Changes to a nanobody against a Flavobacteriaceae internalin

The starting design was a nanobody (VHH) that used all three CDRs to sit against several strands and an adjoining loop of an internalin from Flavobacteriaceae. Every complex described here was modelled and every outcome predicted from those models, with nothing measured.

Target: MVIDYPLYFTPNSDGYNDTWNIYSIDTQPDAIIYIFDRYGRLLKQLNPKGKGWDGTYNGNLMPTNDYWFTVEYREPKTNERKIMKAHFTLKR

Starting nanobody: QLQLVESGGGLVQAGGSMRLSCAASRNIDRYFMGWHRQAPGKQRELVAKIYSDAPIYADSVKGRFTISRDNTKNTVYLQMNSLKVEDTAVYYCAAYNIFSDDEYWGQGTQVTVSS

Predicted complex (target, then binder):
Amino acid sequence: MVIDYPLYFTPNSDGYNDTWNIYSIDTQPDAIIYIFDRYGRLLKQLNPKGKGWDGTYNGNLMPTNDYWFTVEYREPKTNERKIMKAHFTLKR
Amino acid sequence: QLQLVESGGGLVQAGGSMRLSCAASRNIDRYFMGWHRQAPGKQRELVAKIYSDAPIYADSVKGRFTISRDNTKNTVYLQMNSLKVEDTAVYYCAAYNIFSDDEYWGQGTQVTVSS
């Protein structure tokens, strides 16, 4: 399975790219998705079927920067649990 | 170099409880801390892990086991309740840093659940 995700998003409430989630991750309802800042602080755990991350933490807007995620998922063919990590950009 | 030392294992009757501890030699804030187990003839499997205050459990232990951490003591705990014979295994403490990919393991502690 190839994990595909947005390289950036723009949470400015214009109706476009306002949230971030992994593409088609709702097919993996048991997937575990964490979002971190560059210092390793956990910002959000995403629901695979949810609307994604809106770029806030405790009610505060997170700044323009790079952010990291991990996703734990099951490889469909082998049923193995796998972890992938990557990063993306929040642009304001 | 992070050293992990497990304690608290032993023999317990089915239906009983046991608490495992894992002491780390330094700060664990940036680590996924977890417990894995390996029964004879089986592959090692995740039991529970925690990052910050966000725990995750294997389905076989949900509602029975609780993972927690005390960052002031650099220690992770596994509270095991309603123990079953199938919980018998060597339990390993593990630490994983997602940014450096560093991974560390303890030497393991035996848990034996008798019927």

Numbering is sequential along each chain and follows no antibody scheme. In CDR1, Arg30 hydrogen-bonded to the backbone of target Tyr39 and lay against Gly40, while binder Phe32 rested on target Tyr34 and Phe36. In CDR2, Lys49 formed a salt bridge with target Glu72, and binder Ile56 met target Ile32 and Tyr34. Binder Tyr51 covered target Phe36 and Leu42 and hydrogen-bonded to the Gly40 backbone. In CDR3, Ile98 contacted target Phe36 and Thr70 and made a backbone hydrogen bond to Lys85. Binder Phe99 leaned on target Gly40, and binder Asp101 paired with target Lys85.

Each trial was made on the best design so far, the incumbent, and compared with it.

1. With p.Ser52Asp in CDR2, predicted binding was essentially unchanged. Serine had no steady contact, whereas aspartate hydrogen-bonded to the backbone of target Leu42. The cost of stripping water from a carboxylate may have cancelled the value of that bond. The starting design remained the incumbent.

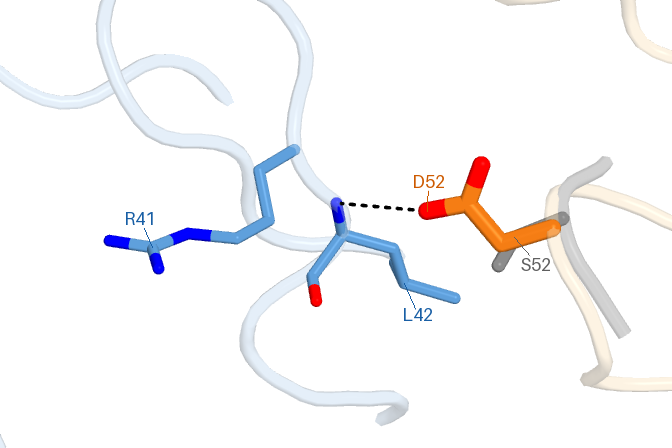
The p.Ser52Asp change beside target Arg41 and Leu42, with the old side chain gray, the new one orange and target residues blue. Only one of the repeated predictions is pictured each time, with dashes for its possible hydrogen bonds; the text goes by what most predictions agree on, which may be fewer bonds.

2. The CDR3 change p.Asp101Tyr came out ahead in the prediction. The salt bridge to target Lys85 gave way to a tyrosine that lay against Ile83 and Lys85 and hydrogen-bonded to the Lys85 backbone. Nearby, binder Asn97 and Ser100 gained backbone hydrogen bonds to target Lys85, while binder Ile98 lost its own and exchanged target Thr70 for Gly40. The added packing and rearranged bonds probably outweighed the lost charge pair. Tyr101 was carried forward.

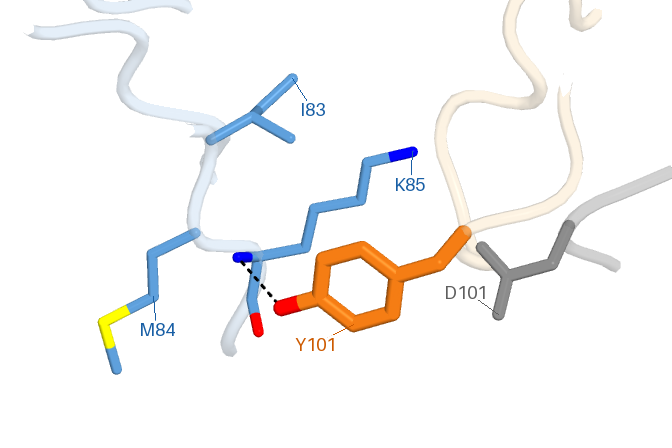
The p.Asp101Tyr change with target Ile83, Met84 and Lys85.

3. The combination p.Tyr51Ile + p.Ile98Glu + p.Ser100Tyr was strongly disfavored by the calculation. In the incumbent, Tyr51 had engaged target Phe36, Gly40 and Leu42, Ile98 had covered target Phe36 and Gly40, and Ser100 had bonded through its backbone to target Lys85. The variant could not be placed reliably, so its contacts were unknown. A charge beside Phe36 or the missing Tyr51 ring could have hurt, but the trial did not separate the three changes. None was kept.

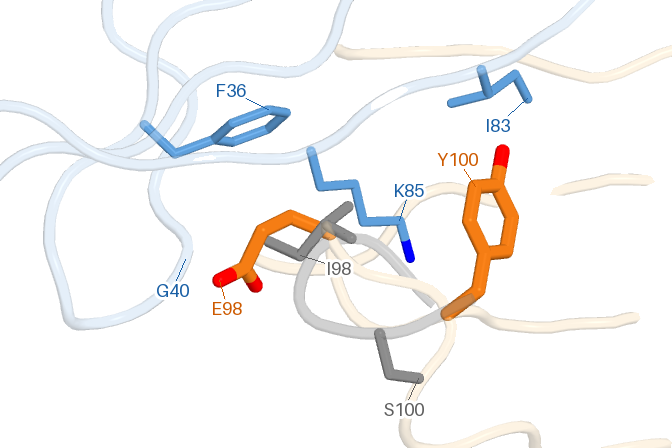
The p.Ile98Glu + p.Ser100Tyr changes with target Phe36, Gly40, Ile83 and Lys85.

4. On its own, p.Ser100Thr fell far behind in the prediction. Serine's hydrogen bond to target Lys85 had come from its backbone, which threonine shares, yet no dependable complex emerged. The contacts did not explain this, although a β-branched side chain may have disturbed the shape of CDR3.

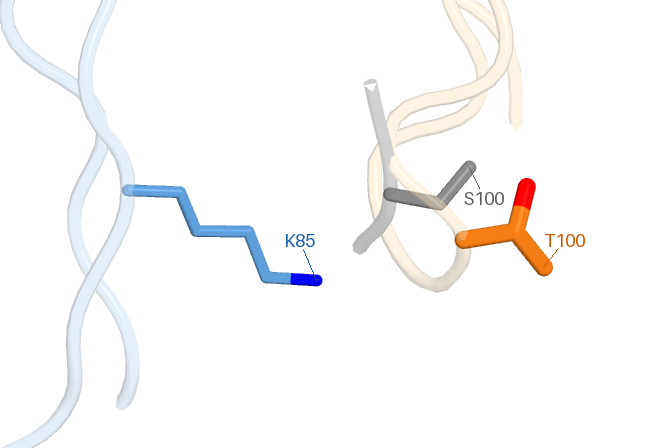
The p.Ser100Thr change next to target Lys85.

5. Predicted binding was greatly reduced by p.Tyr51Phe. Phenylalanine retained the ring that had covered target Phe36 and Leu42 but lacked a hydroxyl for the Gly40 backbone, and the nanobody's placement became uncertain. This suggested that the hydrogen bond helped fix CDR2 against the target loop.

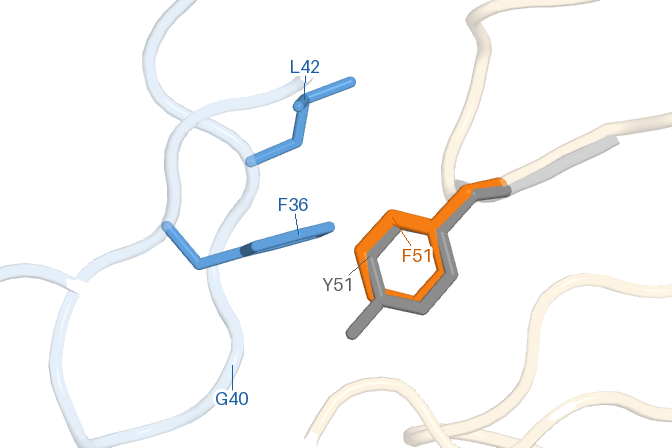
The p.Tyr51Phe change with target Phe36, Gly40 and Leu42.

6. The change p.Tyr101Ala was computed to be unfavorable. Tyrosine had lain along target Ile83 and Lys85 and bonded to the latter's backbone, while the alanine variant gave no trustworthy model. A methyl group was presumably too small to replace that packing and offered no hydrogen bond, so Tyr101 stayed.

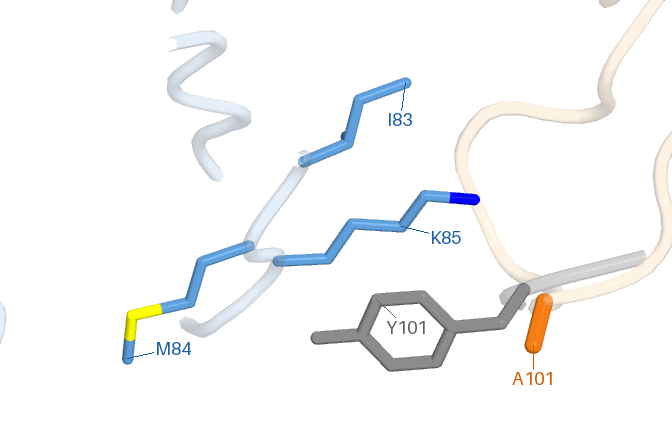
The p.Tyr101Ala change with target Ile83, Met84 and Lys85.

7. The calculation heavily disfavored p.Phe99Ile. The incumbent's CDR3 phenylalanine had rested on target Gly40 and Trp68, and with isoleucine the binding position was unresolved. Glycine leaves its backbone accessible to a flat ring, and tryptophan is a good aromatic partner, so a branched aliphatic side chain probably fitted this surface poorly.

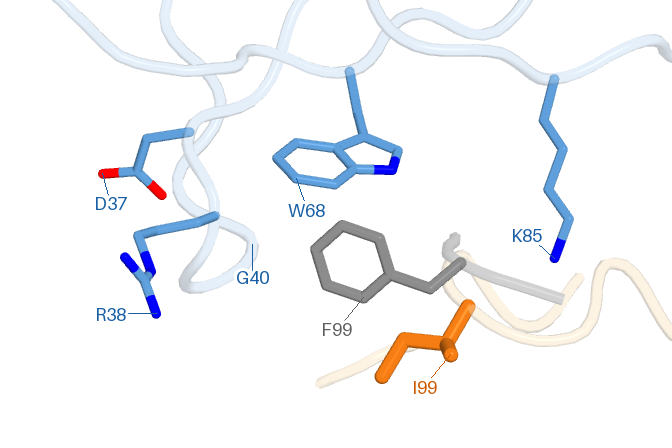
The p.Phe99Ile change among target Asp37, Arg38, Gly40, Trp68 and Lys85.

8. In CDR1, p.Phe32Met came out behind in the prediction. Phenylalanine had met the rings of target Tyr34 and Phe36, whereas the variant had no reliable orientation. Methionine is hydrophobic too, but its flexible chain may have been a poor substitute for a rigid aromatic face. The incumbent stood.

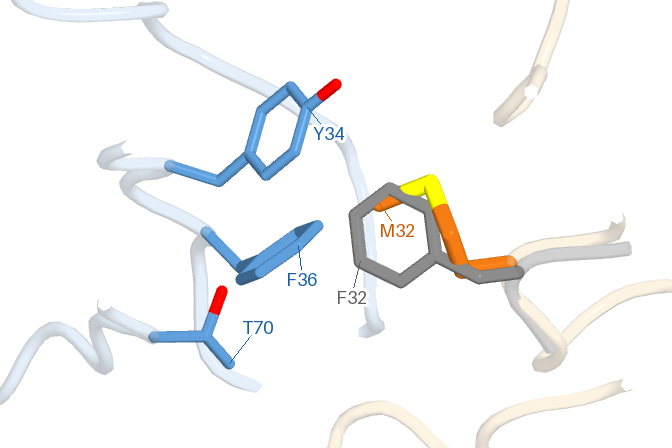
The p.Phe32Met change with target Tyr34, Phe36 and Thr70.

9. Predicted binding improved with p.Arg30Leu, also in CDR1. Arginine's hydrogen bond to the backbone of target Tyr39 disappeared, and leucine only grazed Tyr39 and Gly40, so the contacts did not account for the gain. One possibility was that removing a positive charge helped near a loop carrying target Arg38 and Arg41. Leu30 joined the incumbent.

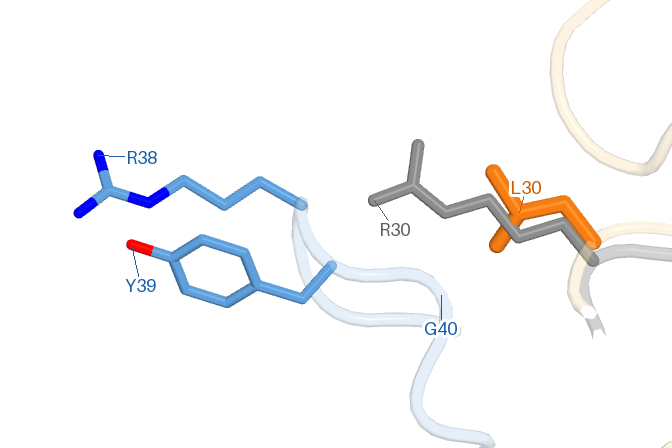
The p.Arg30Leu change beside target Arg38, Tyr39 and Gly40.

10. The CDR2 change p.Ala54Phe was computed to be highly unfavorable. Alanine had just brushed target Leu42, and the phenylalanine variant could not be positioned with confidence. There may have been no room for a large ring, or it may have altered the CDR2 turn.

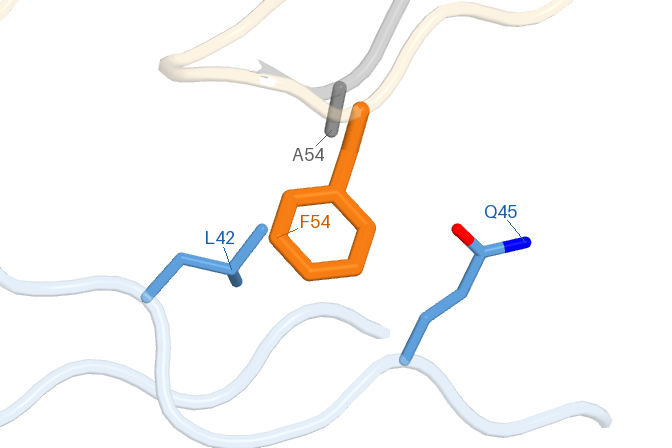
The p.Ala54Phe change with target Leu42 and Gln45.

11. With p.Tyr51His, the design came out far behind in the prediction. No credible arrangement replaced tyrosine's contacts with target Phe36, Leu42 and Gly40. Histidine can hydrogen-bond, but it is shorter and more polar. Together with the phenylalanine result, this implied that the site needed both tyrosine's ring and the reach of its hydroxyl.

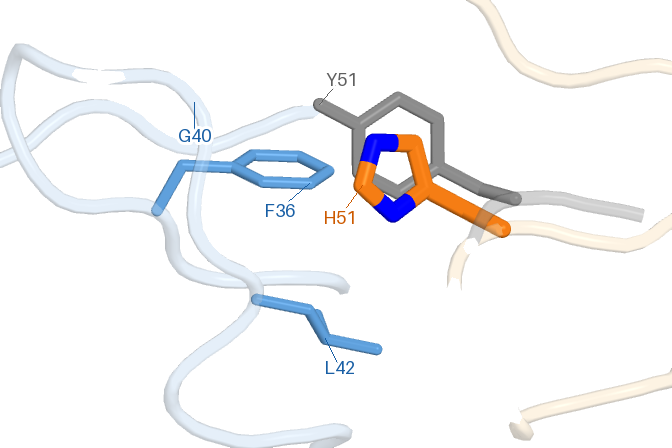
The p.Tyr51His change with target Phe36, Gly40 and Leu42.

12. Predicted binding dropped sharply with p.Lys49Phe. Lysine had formed the CDR2 salt bridge to target Glu72, and the variant's modelled complex was too uncertain to read. Phenylalanine would have left that carboxylate facing a bulky nonpolar group, a plausible reason for the loss. Lys49 was retained.

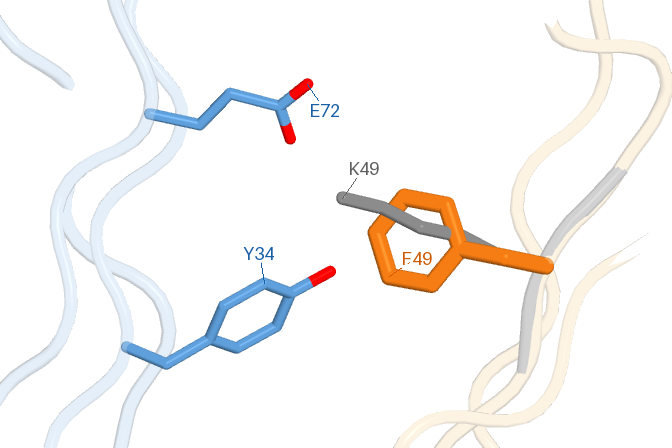
The p.Lys49Phe variant laid onto the incumbent's pose, with target Tyr34 and Glu72.

13. In CDR3, p.Asn97Trp was strongly disfavored by the calculation. The backbone hydrogen bond to target Lys85 survived, but binder Phe99 lost its contact with target Gly40. The bulky indole may have shifted the loop, although that lost contact did not clearly explain so large a penalty.

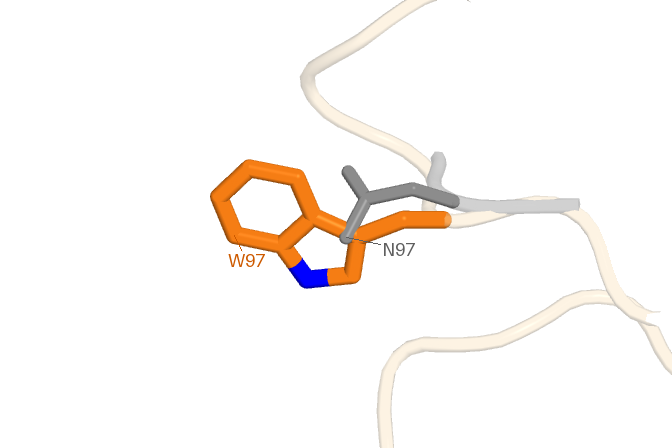
The p.Asn97Trp change, with no target residue near enough to be drawn.

14. The calculation favored p.Ser52Gln. Where serine had lacked a steady partner, glutamine hydrogen-bonded to the backbones of target Gly40 and Leu42, though binder Tyr101 lost its packing against target Ile83. Compared with the aspartate tried earlier, the longer, neutral amide reached an additional backbone site and probably cost less to bury. This design became the incumbent.

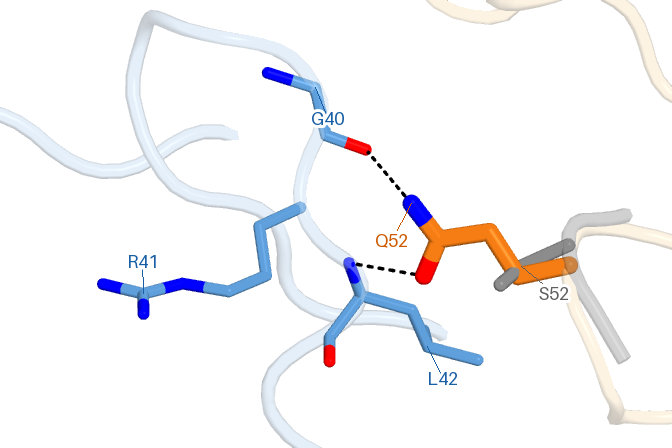
The p.Ser52Gln change with target Gly40, Arg41 and Leu42.

15. The change p.Asn97His came out ahead in the prediction and was kept. Both residues made the same backbone hydrogen bond to target Lys85, leaving the gain unexplained by contacts. A compact ring may have supported the CDR3 conformation where the much larger tryptophan had not.

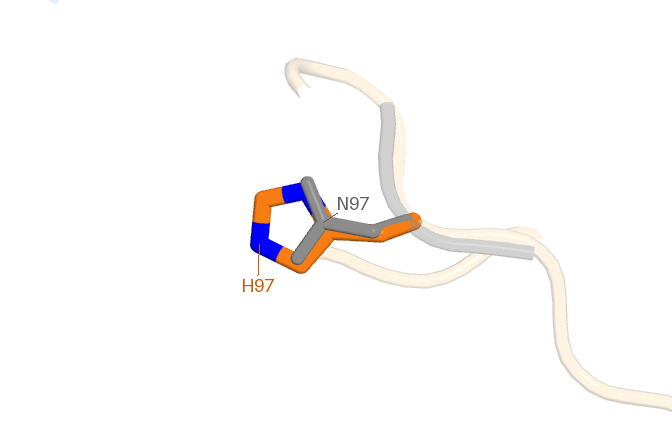
The p.Asn97His change, with no target residue within drawing distance.

16. Together, p.Phe32Trp + p.Ile56Val + p.Tyr96Asp were computed to be favorable. Trp32 kept the contact with target Tyr34 but gave up Phe36. Binder Ile56 had by then only skimmed target Ile32, Tyr34 and Gln45, and valine skimmed Tyr34 alone. In CDR3, Tyr96 had no steady contact, whereas Asp96 formed a salt bridge with target Lys85. Restoring a charge partner for that lysine was a plausible contribution, but no change was tested alone. All three were carried forward.

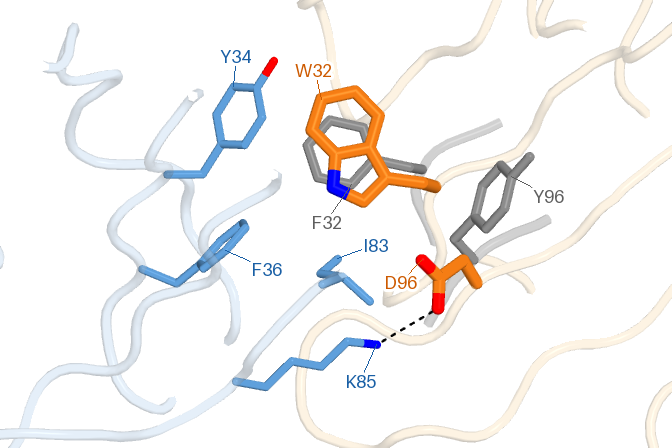
The p.Phe32Trp + p.Tyr96Asp changes with target Tyr34, Phe36, Ile83 and Lys85.

The best design overall carried p.Arg30Leu + p.Phe32Trp + p.Ser52Gln + p.Ile56Val + p.Tyr96Asp + p.Asn97His + p.Asp101Tyr. It came out far ahead of the start in the prediction, with a confidently modelled interface.

Final nanobody: QLQLVESGGGLVQAGGSMRLSCAASRNIDLYWMGWHRQAPGKQRELVAKIYQDAPVYADSVKGRFTISRDNTKNTVYLQMNSLKVEDTAVYYCAADHIFSYDEYWGQGTQVTVSS

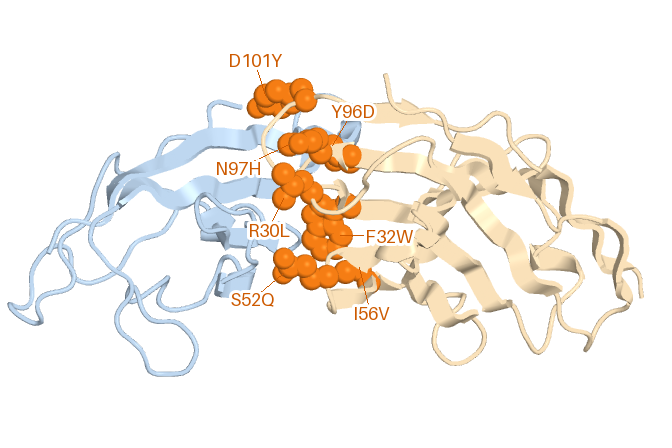
The whole final complex, with the target pale blue, the binder pale orange and side chains that differ from the start as orange spheres.

For this target, the predictions favored a binder that combined ring packing with hydrogen bonds to exposed backbone. Around target Phe36 and the loop containing Gly40 and Leu42, that meant tyrosine at binder position 51, a long neutral amide at 52, a hydrophobic side chain at 98 and an aromatic ring at 99 that also reached target Trp68. Target Tyr34 was best met by an aromatic residue at binder position 32, and target Glu72 by lysine at 49. Target Lys85 was the focus of CDR3, receiving a salt bridge from Asp96, backbone hydrogen bonds from His97 and Ser100, and both packing and a hydrogen bond from Tyr101. At the edge, leucine was preferred to arginine at binder position 30.

The predictions argued against removing the binder's rings at 32, 99 or 101, exchanging Lys49 for a nonpolar ring, or adding bulk with phenylalanine at 54 or tryptophan at 97. Even conservative-looking replacements of Tyr51 and Ser100 carried large computed penalties, so both were best left alone.